# Designing a nanobody against a GMP phosphodiesterase delta subunit domain

The target is a eukaryotic GMP phosphodiesterase delta subunit domain-containing protein.

Target sequence: MNLRDADTGKIFWQKMEDFSAADREHEARVPKKLLKCRAVSREIEFWSEDALDDFRLEQRVHFNGTVIEEWHFKFGFVIPDSTNTWQNTIEAAPEAQMMPASALSGNVVIETLFYDGDRLLGTSRVRVFYV

Starting nanobody, numbered sequentially along the chain: QVQLQESGGGLVQAGGSLRLSCAASGRIDRFPFMGWYRQAPGKERELVATIFSSGNTLYADSVRGRFTIARDNAKNTVYLQMNSLNPEDTAVYYCNALPGVQRSGGLYVYWGQGTQVTVSS

A model of the two together, with the target as the first chain:
């Protein structure tokens, strides 16, 4: 997975780990300058042995255990035994309405639920540190 | 839009206490969180305390055990009780709030105008 500035295309963070296989909380150390971007482009790579008819994500951002953001992303049909890339753009709030990085760092957990239609395929939890 | 108004700041001697109030224009029982931040001259704004819709709280290490955040849903007000104050607590104190779970764009928090707290030695 990588994160980049949607305006410039500069990659801020990249990691090639399998976030979907762990039953443990992962950690991500991302540059705090990401919080100042107008928009961030996220690219993920995924593979499925079986066809998926309606591959989608639900993401919940937790601040100290409380959900503060919810996101829904729809990919659609996945060809069996294929490697796919998926790019999504996430727009930020105006800078004047942003939280300080020091308040968020270590207190934000991103929960991702992977679905095929209504069937839960797996979950991922990533604790974010802004460095 | 949510409007936040801080009050209760002032001058106090070291070892003293103050209670800050933050009145909100919306129903705070529906807010995912409200909190207090502070900014001393030449420093970045830092977390002091947060209260979540669950009732859970988060404190900065520097204030743990001395400060208490609480809310009164009937008055749409969040309080910061500050005890055992020292000169290092001198800052402008800001209230903030998230009025609802965000589903588009980034995190949209609202800030008050701030109230000055000065702790003399």
């Amino acid at each position: 997975m990588n994160l980049r500035d949607a305006d410039t295309g500069k990659i801020f963070w990249q990691k090639m780990e399998d976030f979907s296989a762990a039953d443990r909380e992962h950690e991500a150390r991302v540059p705090k300058k990401l919080l100042k971007c107008r928009a961030v482009s996220r690219e993920i790579e995924f593979w499925s042995e079986d066809a998926l008819d309606d591959f989608r994500l639900e993401q919940r951002v937790h601040f100290n255990g409380t959900v503060i953001e919810e996101w829904h992303f729809k990919f659609g049909f996945v060809i069996p035994d294929s490697t796919n890339t998926w790019q999504n753009t996430i727009e930020a709030a105006p800078e004047a309405q942003m939280m300080p990085a020091s308040a968020l760092s270590g207190n934000v957990v991103i929960e991702t639920l992977f679905y095929d239609g209504d069937r839960l395929l797996g979950t991922s939890r990533v604790r974010v540190f802004y460095v | 839009q949510v409007q936040l108004q801080e009050s209760g700041g002032g001058l106090v001697q070291a070892g003293g206490s103050l209670r800050l109030s933050c009145a909100a224009s919306g129903r705070i029982d529906r807010f995912p969180f409200m909190g207090w931040y502070r900014q001393a001259p030449g420093k970045e704004r830092e977390l002091v305390a947060t209260i979540f819709s669950s009732g859970n709280t988060l404190y900065a290490d520097s204030v743990r055990g001395r400060f208490t955040i609480a809310r009164d849903n009937a008055k749409n007000t969040v309080y910061l009780q500050m005890n055992s104050l020292n000169p290092e607590d001198t800052a402008v104190y800001y209230c903030n709030a998230l009025p609802g779970v965000q589903r588009s764009g980034g995190l949209y928090v609202y800030w008050g105008q701030g109230t000055q707290v000065t702790v003399s030695s």

Every structure and binding outcome here is a computational prediction, and nothing has been measured.

## 1. Position 107 in CDR3

Does p.Leu107Val give the target a stronger partner than the starting design? No, the prediction is an equivalent one. Valine packs against the target's Ile68 and Glu69 as leucine does. A backbone hydrogen bond to Glu69 disappears, at no apparent cost.

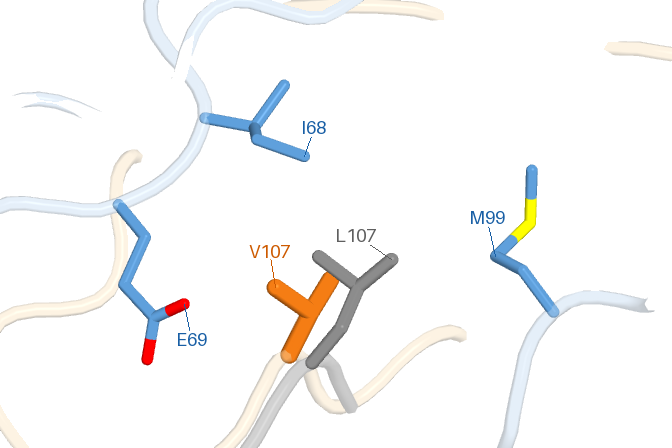
The p.Leu107Val site with target Ile68, Glu69 and Met99, showing the old side chain in gray, the new one in orange and target residues in blue. The close-ups each come from a single predicted structure, whose polar contacts are dashed; the text counts only contacts that most of the models share.

## 2. Position 102 in CDR3

Is the effect of p.Gln102Arg on affinity positive, negative or null? Positive, in the model, and this variant becomes the running best. Both residues pair backbone to backbone with target Ile68 and Glu70 and rest against Glu69. Unchanged contacts cannot explain the gain, though a positive charge plausibly suits these neighboring glutamates.

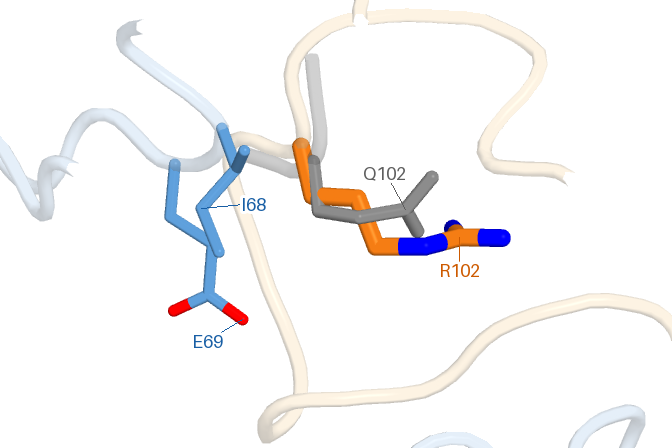
The p.Gln102Arg mutation beside target Ile68 and Glu69.

## 3. Position 108 in CDR3

Does p.Tyr108Ala leave binding intact? Yes, predicted binding is essentially untouched. Tyrosine lies against Ala93 in a target loop, while alanine meets Gln97 instead. The aromatic ring seems dispensable, but the running best keeps it.

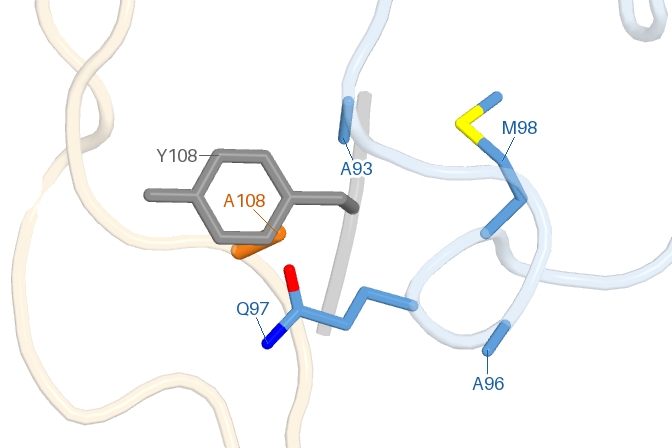
The p.Tyr108Ala mutation with target Ala93, Ala96, Gln97 and Met98.

## 4. Position 101 in CDR3

Would dropping p.Val101Met mean missing a better binder? No, predicted binding falls sharply. Valine sits against the target strand from Val67 to Glu70. With methionine, the complex cannot be modelled reliably, so its contacts are unknown. A compact, branched side chain may fit this spot better than a long, flexible one.

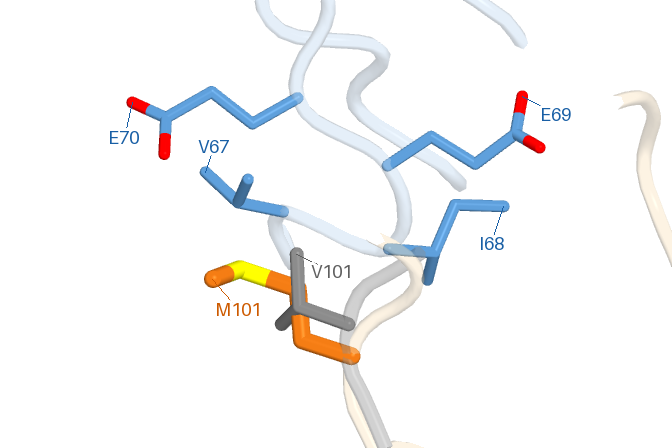
The p.Val101Met mutation along target Val67, Ile68, Glu69 and Glu70.

## 5. Position 104 in CDR3

Does p.Ser104Leu make a stronger partner than the running best? No, a much weaker one is predicted. Serine only grazes target Trp71, and leucine brushes Glu69, Glu70, Trp71 and Glu91 without settling against them. Binder Gly105 gains a backbone hydrogen bond with Glu91, while framework Leu47 loses target Ala103. A greasy side chain may be poorly suited to such acidic surroundings.

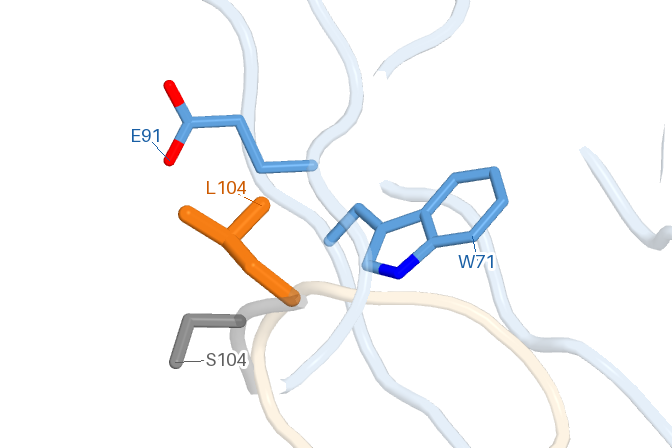
The p.Ser104Leu mutation near target Trp71 and Glu91.

## 6. Position 98 in CDR3

Which way does p.Leu98Tyr move affinity? Steeply downward, by prediction. Leucine makes a hydrophobic contact with target Ile68, whereas the tyrosine variant yields no trustworthy binding arrangement. The larger ring may not fit, but there are no dependable contacts to confirm that.

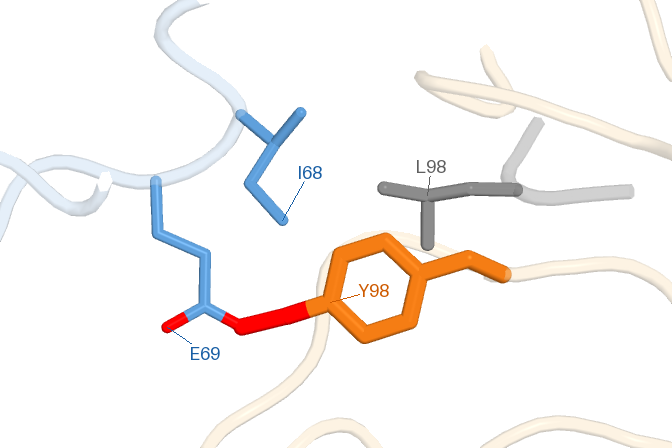
The p.Leu98Tyr mutation beside target Ile68 and Glu69.

## 7. Position 107 in CDR3

Does binding survive p.Leu107Phe? Yes, it is predicted to improve, making this the running best. Leucine packs against target Ile68 and Glu69. Phenylalanine keeps the Ile68 contact and the backbone hydrogen bond to Glu69, and also reaches the target's Leu35, Met99, Leu104, Val108 and Tyr130, pairing with Met99's backbone too. The ring appears to fill a hydrophobic pocket that leucine and valine leave largely empty.

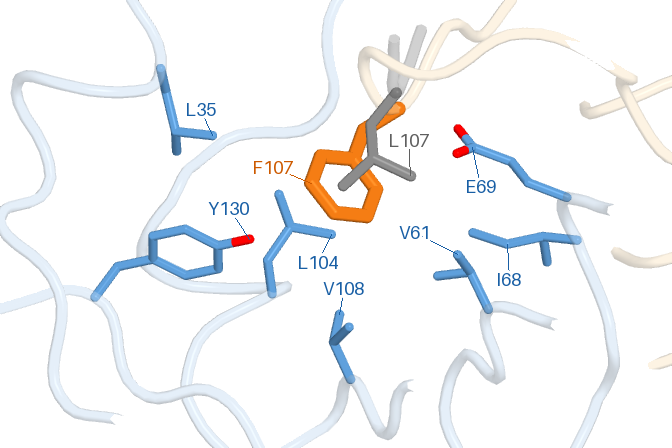
The p.Leu107Phe mutation among target Leu35, Val61, Ile68, Glu69, Leu104, Val108 and Tyr130.

## 8. Position 53 in CDR2

Would skipping p.Ser53Gly cost us a better binder? No, it is expected to bind about the same, and serine stays. Serine just skims target Thr66, and glycine makes no consistent contact, so there seems to be little to lose.

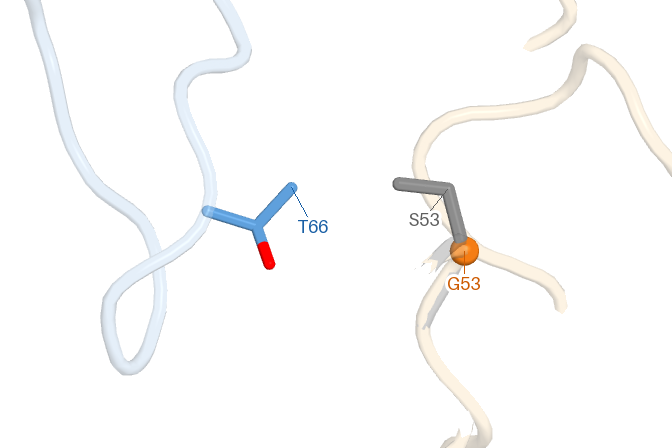
The p.Ser53Gly site near target Thr66.

## 9. Position 102 in CDR3

Does p.Arg102Ser offer the target a stronger partner? No, the model gives a weaker one. Serine retains the backbone bonds with target Ile68 and Glu70 and adds contact with Glu69. Elsewhere, binder Leu47 loses target Ala103, and binder Tyr108 loses target Pro94. Removing the positive charge may matter, since the backbone pairing survives.

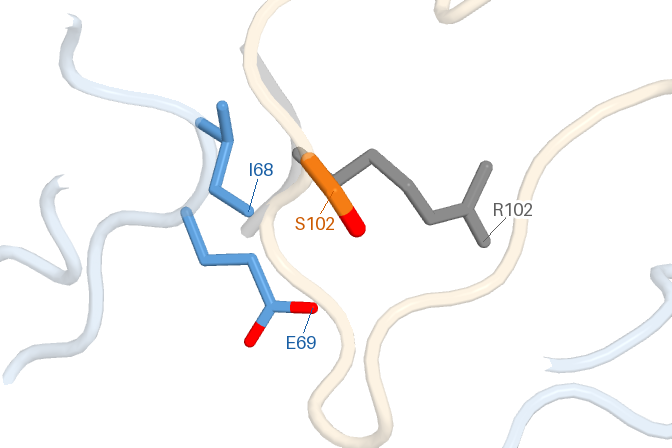
The p.Arg102Ser mutation beside target Ile68 and Glu69.

## 10. Position 53 in CDR2

Is the effect of p.Ser53Ala positive, negative or null? Null, as computed, so the running best stands. Like glycine, alanine gives up serine's faint touch on target Thr66. Together, these variants suggest that the hydroxyl contributes little.

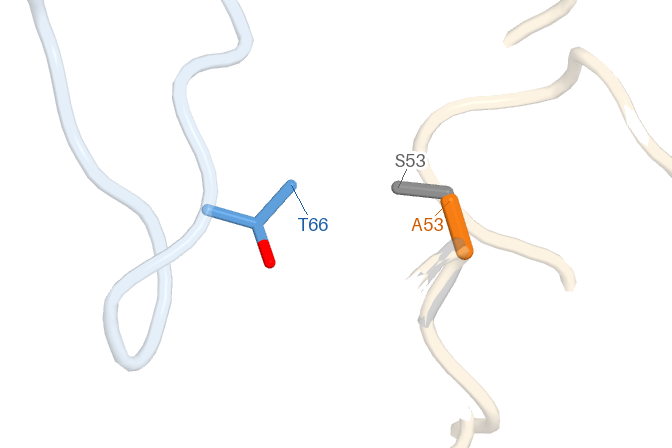
The p.Ser53Ala mutation near target Thr66.

## 11. Position 52 in CDR2

Does p.Phe52Trp leave binding intact? No, it badly impairs predicted binding. Phenylalanine lies against target Phe63, Asn64 and Thr66. Tryptophan keeps the latter two and hydrogen-bonds to Thr66, but loses Phe63, while binder Leu47 loses target Ala103. The new polar bond is apparently a poor trade for contact between aromatic residues.

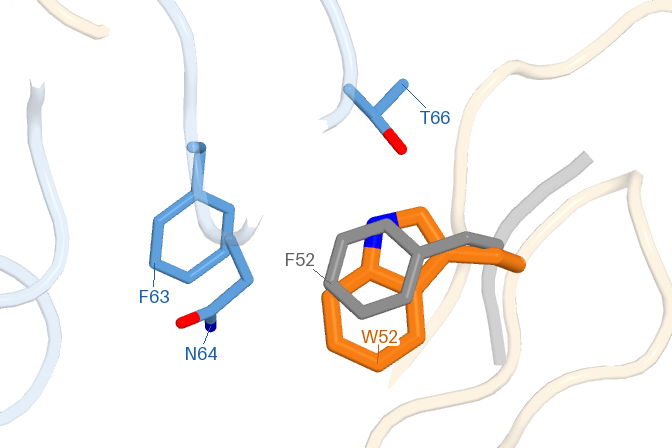
The p.Phe52Trp mutation with target Phe63, Asn64 and Thr66.

## 12. Position 58 in CDR2

Would setting aside p.Leu58Gln mean overlooking a better binder? No, modelled binding declines. Glutamine exchanges leucine's packing on target Phe63 for a hydrogen bond to Asn64, and binder Leu47 again parts from target Ala103. As at position 52, hydrophobic cover for Phe63 seems worth more than a nearby hydrogen bond.

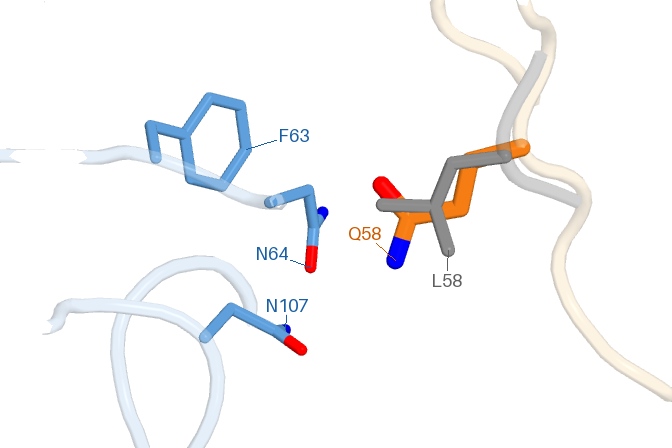
The p.Leu58Gln mutation with target Phe63, Asn64 and Asn107.

## 13. Position 106 in CDR3

Does p.Gly106Thr give the target a stronger partner? Yes, a stronger one is predicted, and it becomes the running best. Glycine only hovers near target Glu69, Glu91, Ala92, Ala93 and Met98. Threonine packs against Trp71 and forms backbone hydrogen bonds with Glu91 and Ala93. Binder Arg103 gains a salt bridge with target Glu70, although binder Phe107 loses Ile68. Threonine favors extended backbones, so it may steady the loop for pairing.

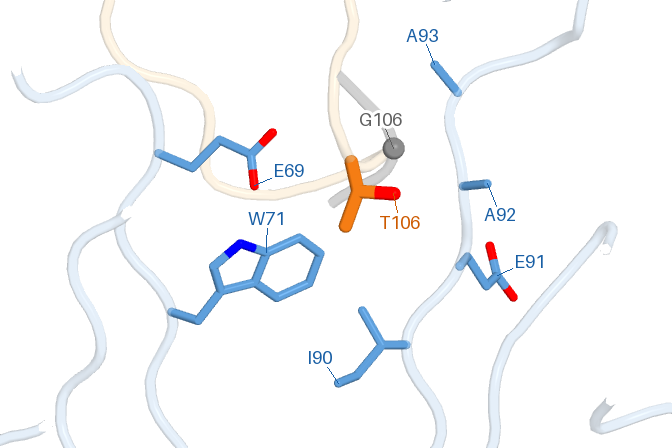
The p.Gly106Thr mutation among target Glu69, Trp71, Ile90, Glu91, Ala92 and Ala93.

## 14. Position 105 in CDR3

Does p.Gly105Val raise affinity, lower it or neither? Neither, by prediction, so glycine stays. Valine turns glancing contacts with target Glu91, Ala92 and Ala93 into firm packing. Meanwhile, binder Thr106 leaves Trp71, packs against Ile90 and Ala92, and hydrogen-bonds to Glu69. The additional contacts bring no evident net benefit.

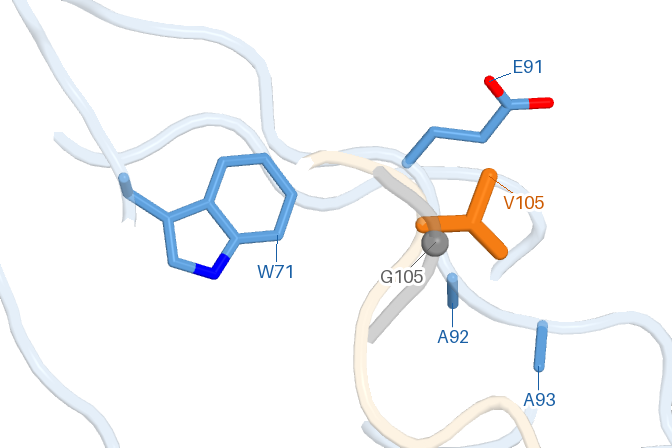
The p.Gly105Val mutation with target Trp71, Glu91, Ala92 and Ala93.

## 15. Position 102 in CDR3

Does the reversion p.Arg102Gln preserve binding? No, it impairs computed binding. The backbone bonds with target Ile68 and Glu70 persist, and binder Thr106 shifts from Trp71 toward Glu69, Ile90 and Ala92. That shift also occurs without penalty in the previous variant, so the lost charge is the likelier explanation.

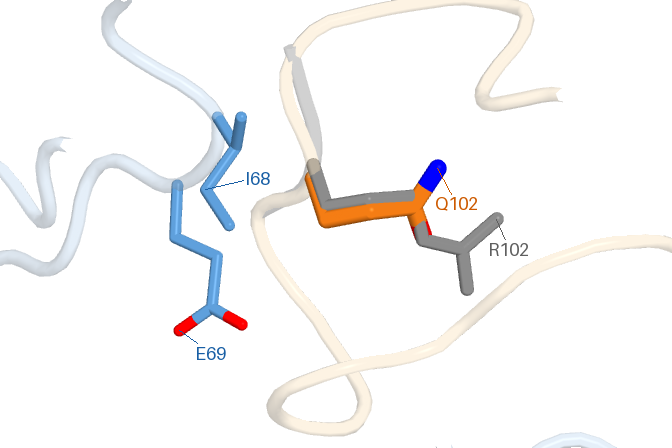
The p.Arg102Gln mutation beside target Ile68 and Glu69.

## What this target wants from a binder

The best design carries p.Gln102Arg, p.Gly106Thr and p.Leu107Phe. It is predicted to bind far better than the starting nanobody, with a confidently modelled interface.

Final sequence: QVQLQESGGGLVQAGGSLRLSCAASGRIDRFPFMGWYRQAPGKERELVATIFSSGNTLYADSVRGRFTIARDNAKNTVYLQMNSLNPEDTAVYYCNALPGVRRSGTFYVYWGQGTQVTVSS

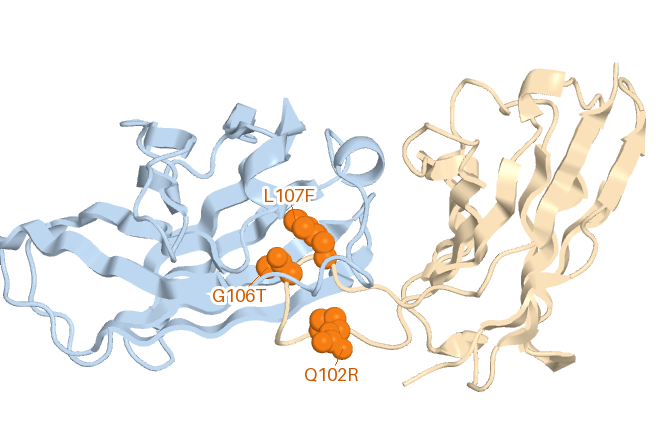
The final complex, with the target in pale blue, the binder in pale orange and side chains that differ from the start as orange spheres.

The predictions favor a CDR3 that pairs with the target's backbone and anchors in its hydrophobic pocket. Binder Phe107 supplies the aromatic anchor, and Thr106 does better than glycine at pairing with target Glu91 and Ala93. Along the target's Val67 to Glu70 strand, the model prefers compact, hydrophobic Leu98 and Val101. It also prefers arginine at binder position 102 to glutamine or serine, probably for its charge, while neighboring Arg103 bridges to target Glu70.

In CDR2, the predictions favor Phe52 and Leu58 as hydrophobic cover for target Phe63. Binder Phe33, Tyr37, Leu47, Val109 and Trp111 add packing, mainly around target Met99, Pro100 and Ala103, but go untested. Binder positions 53, 105 and 108 tolerate the substitutions tried.

The changes to avoid, according to the predictions, are bulkier side chains like those tried at binder positions 52, 98, 101 and 104, neutral replacements for Arg102, and any trade of packing on target Phe63 for a hydrogen bond.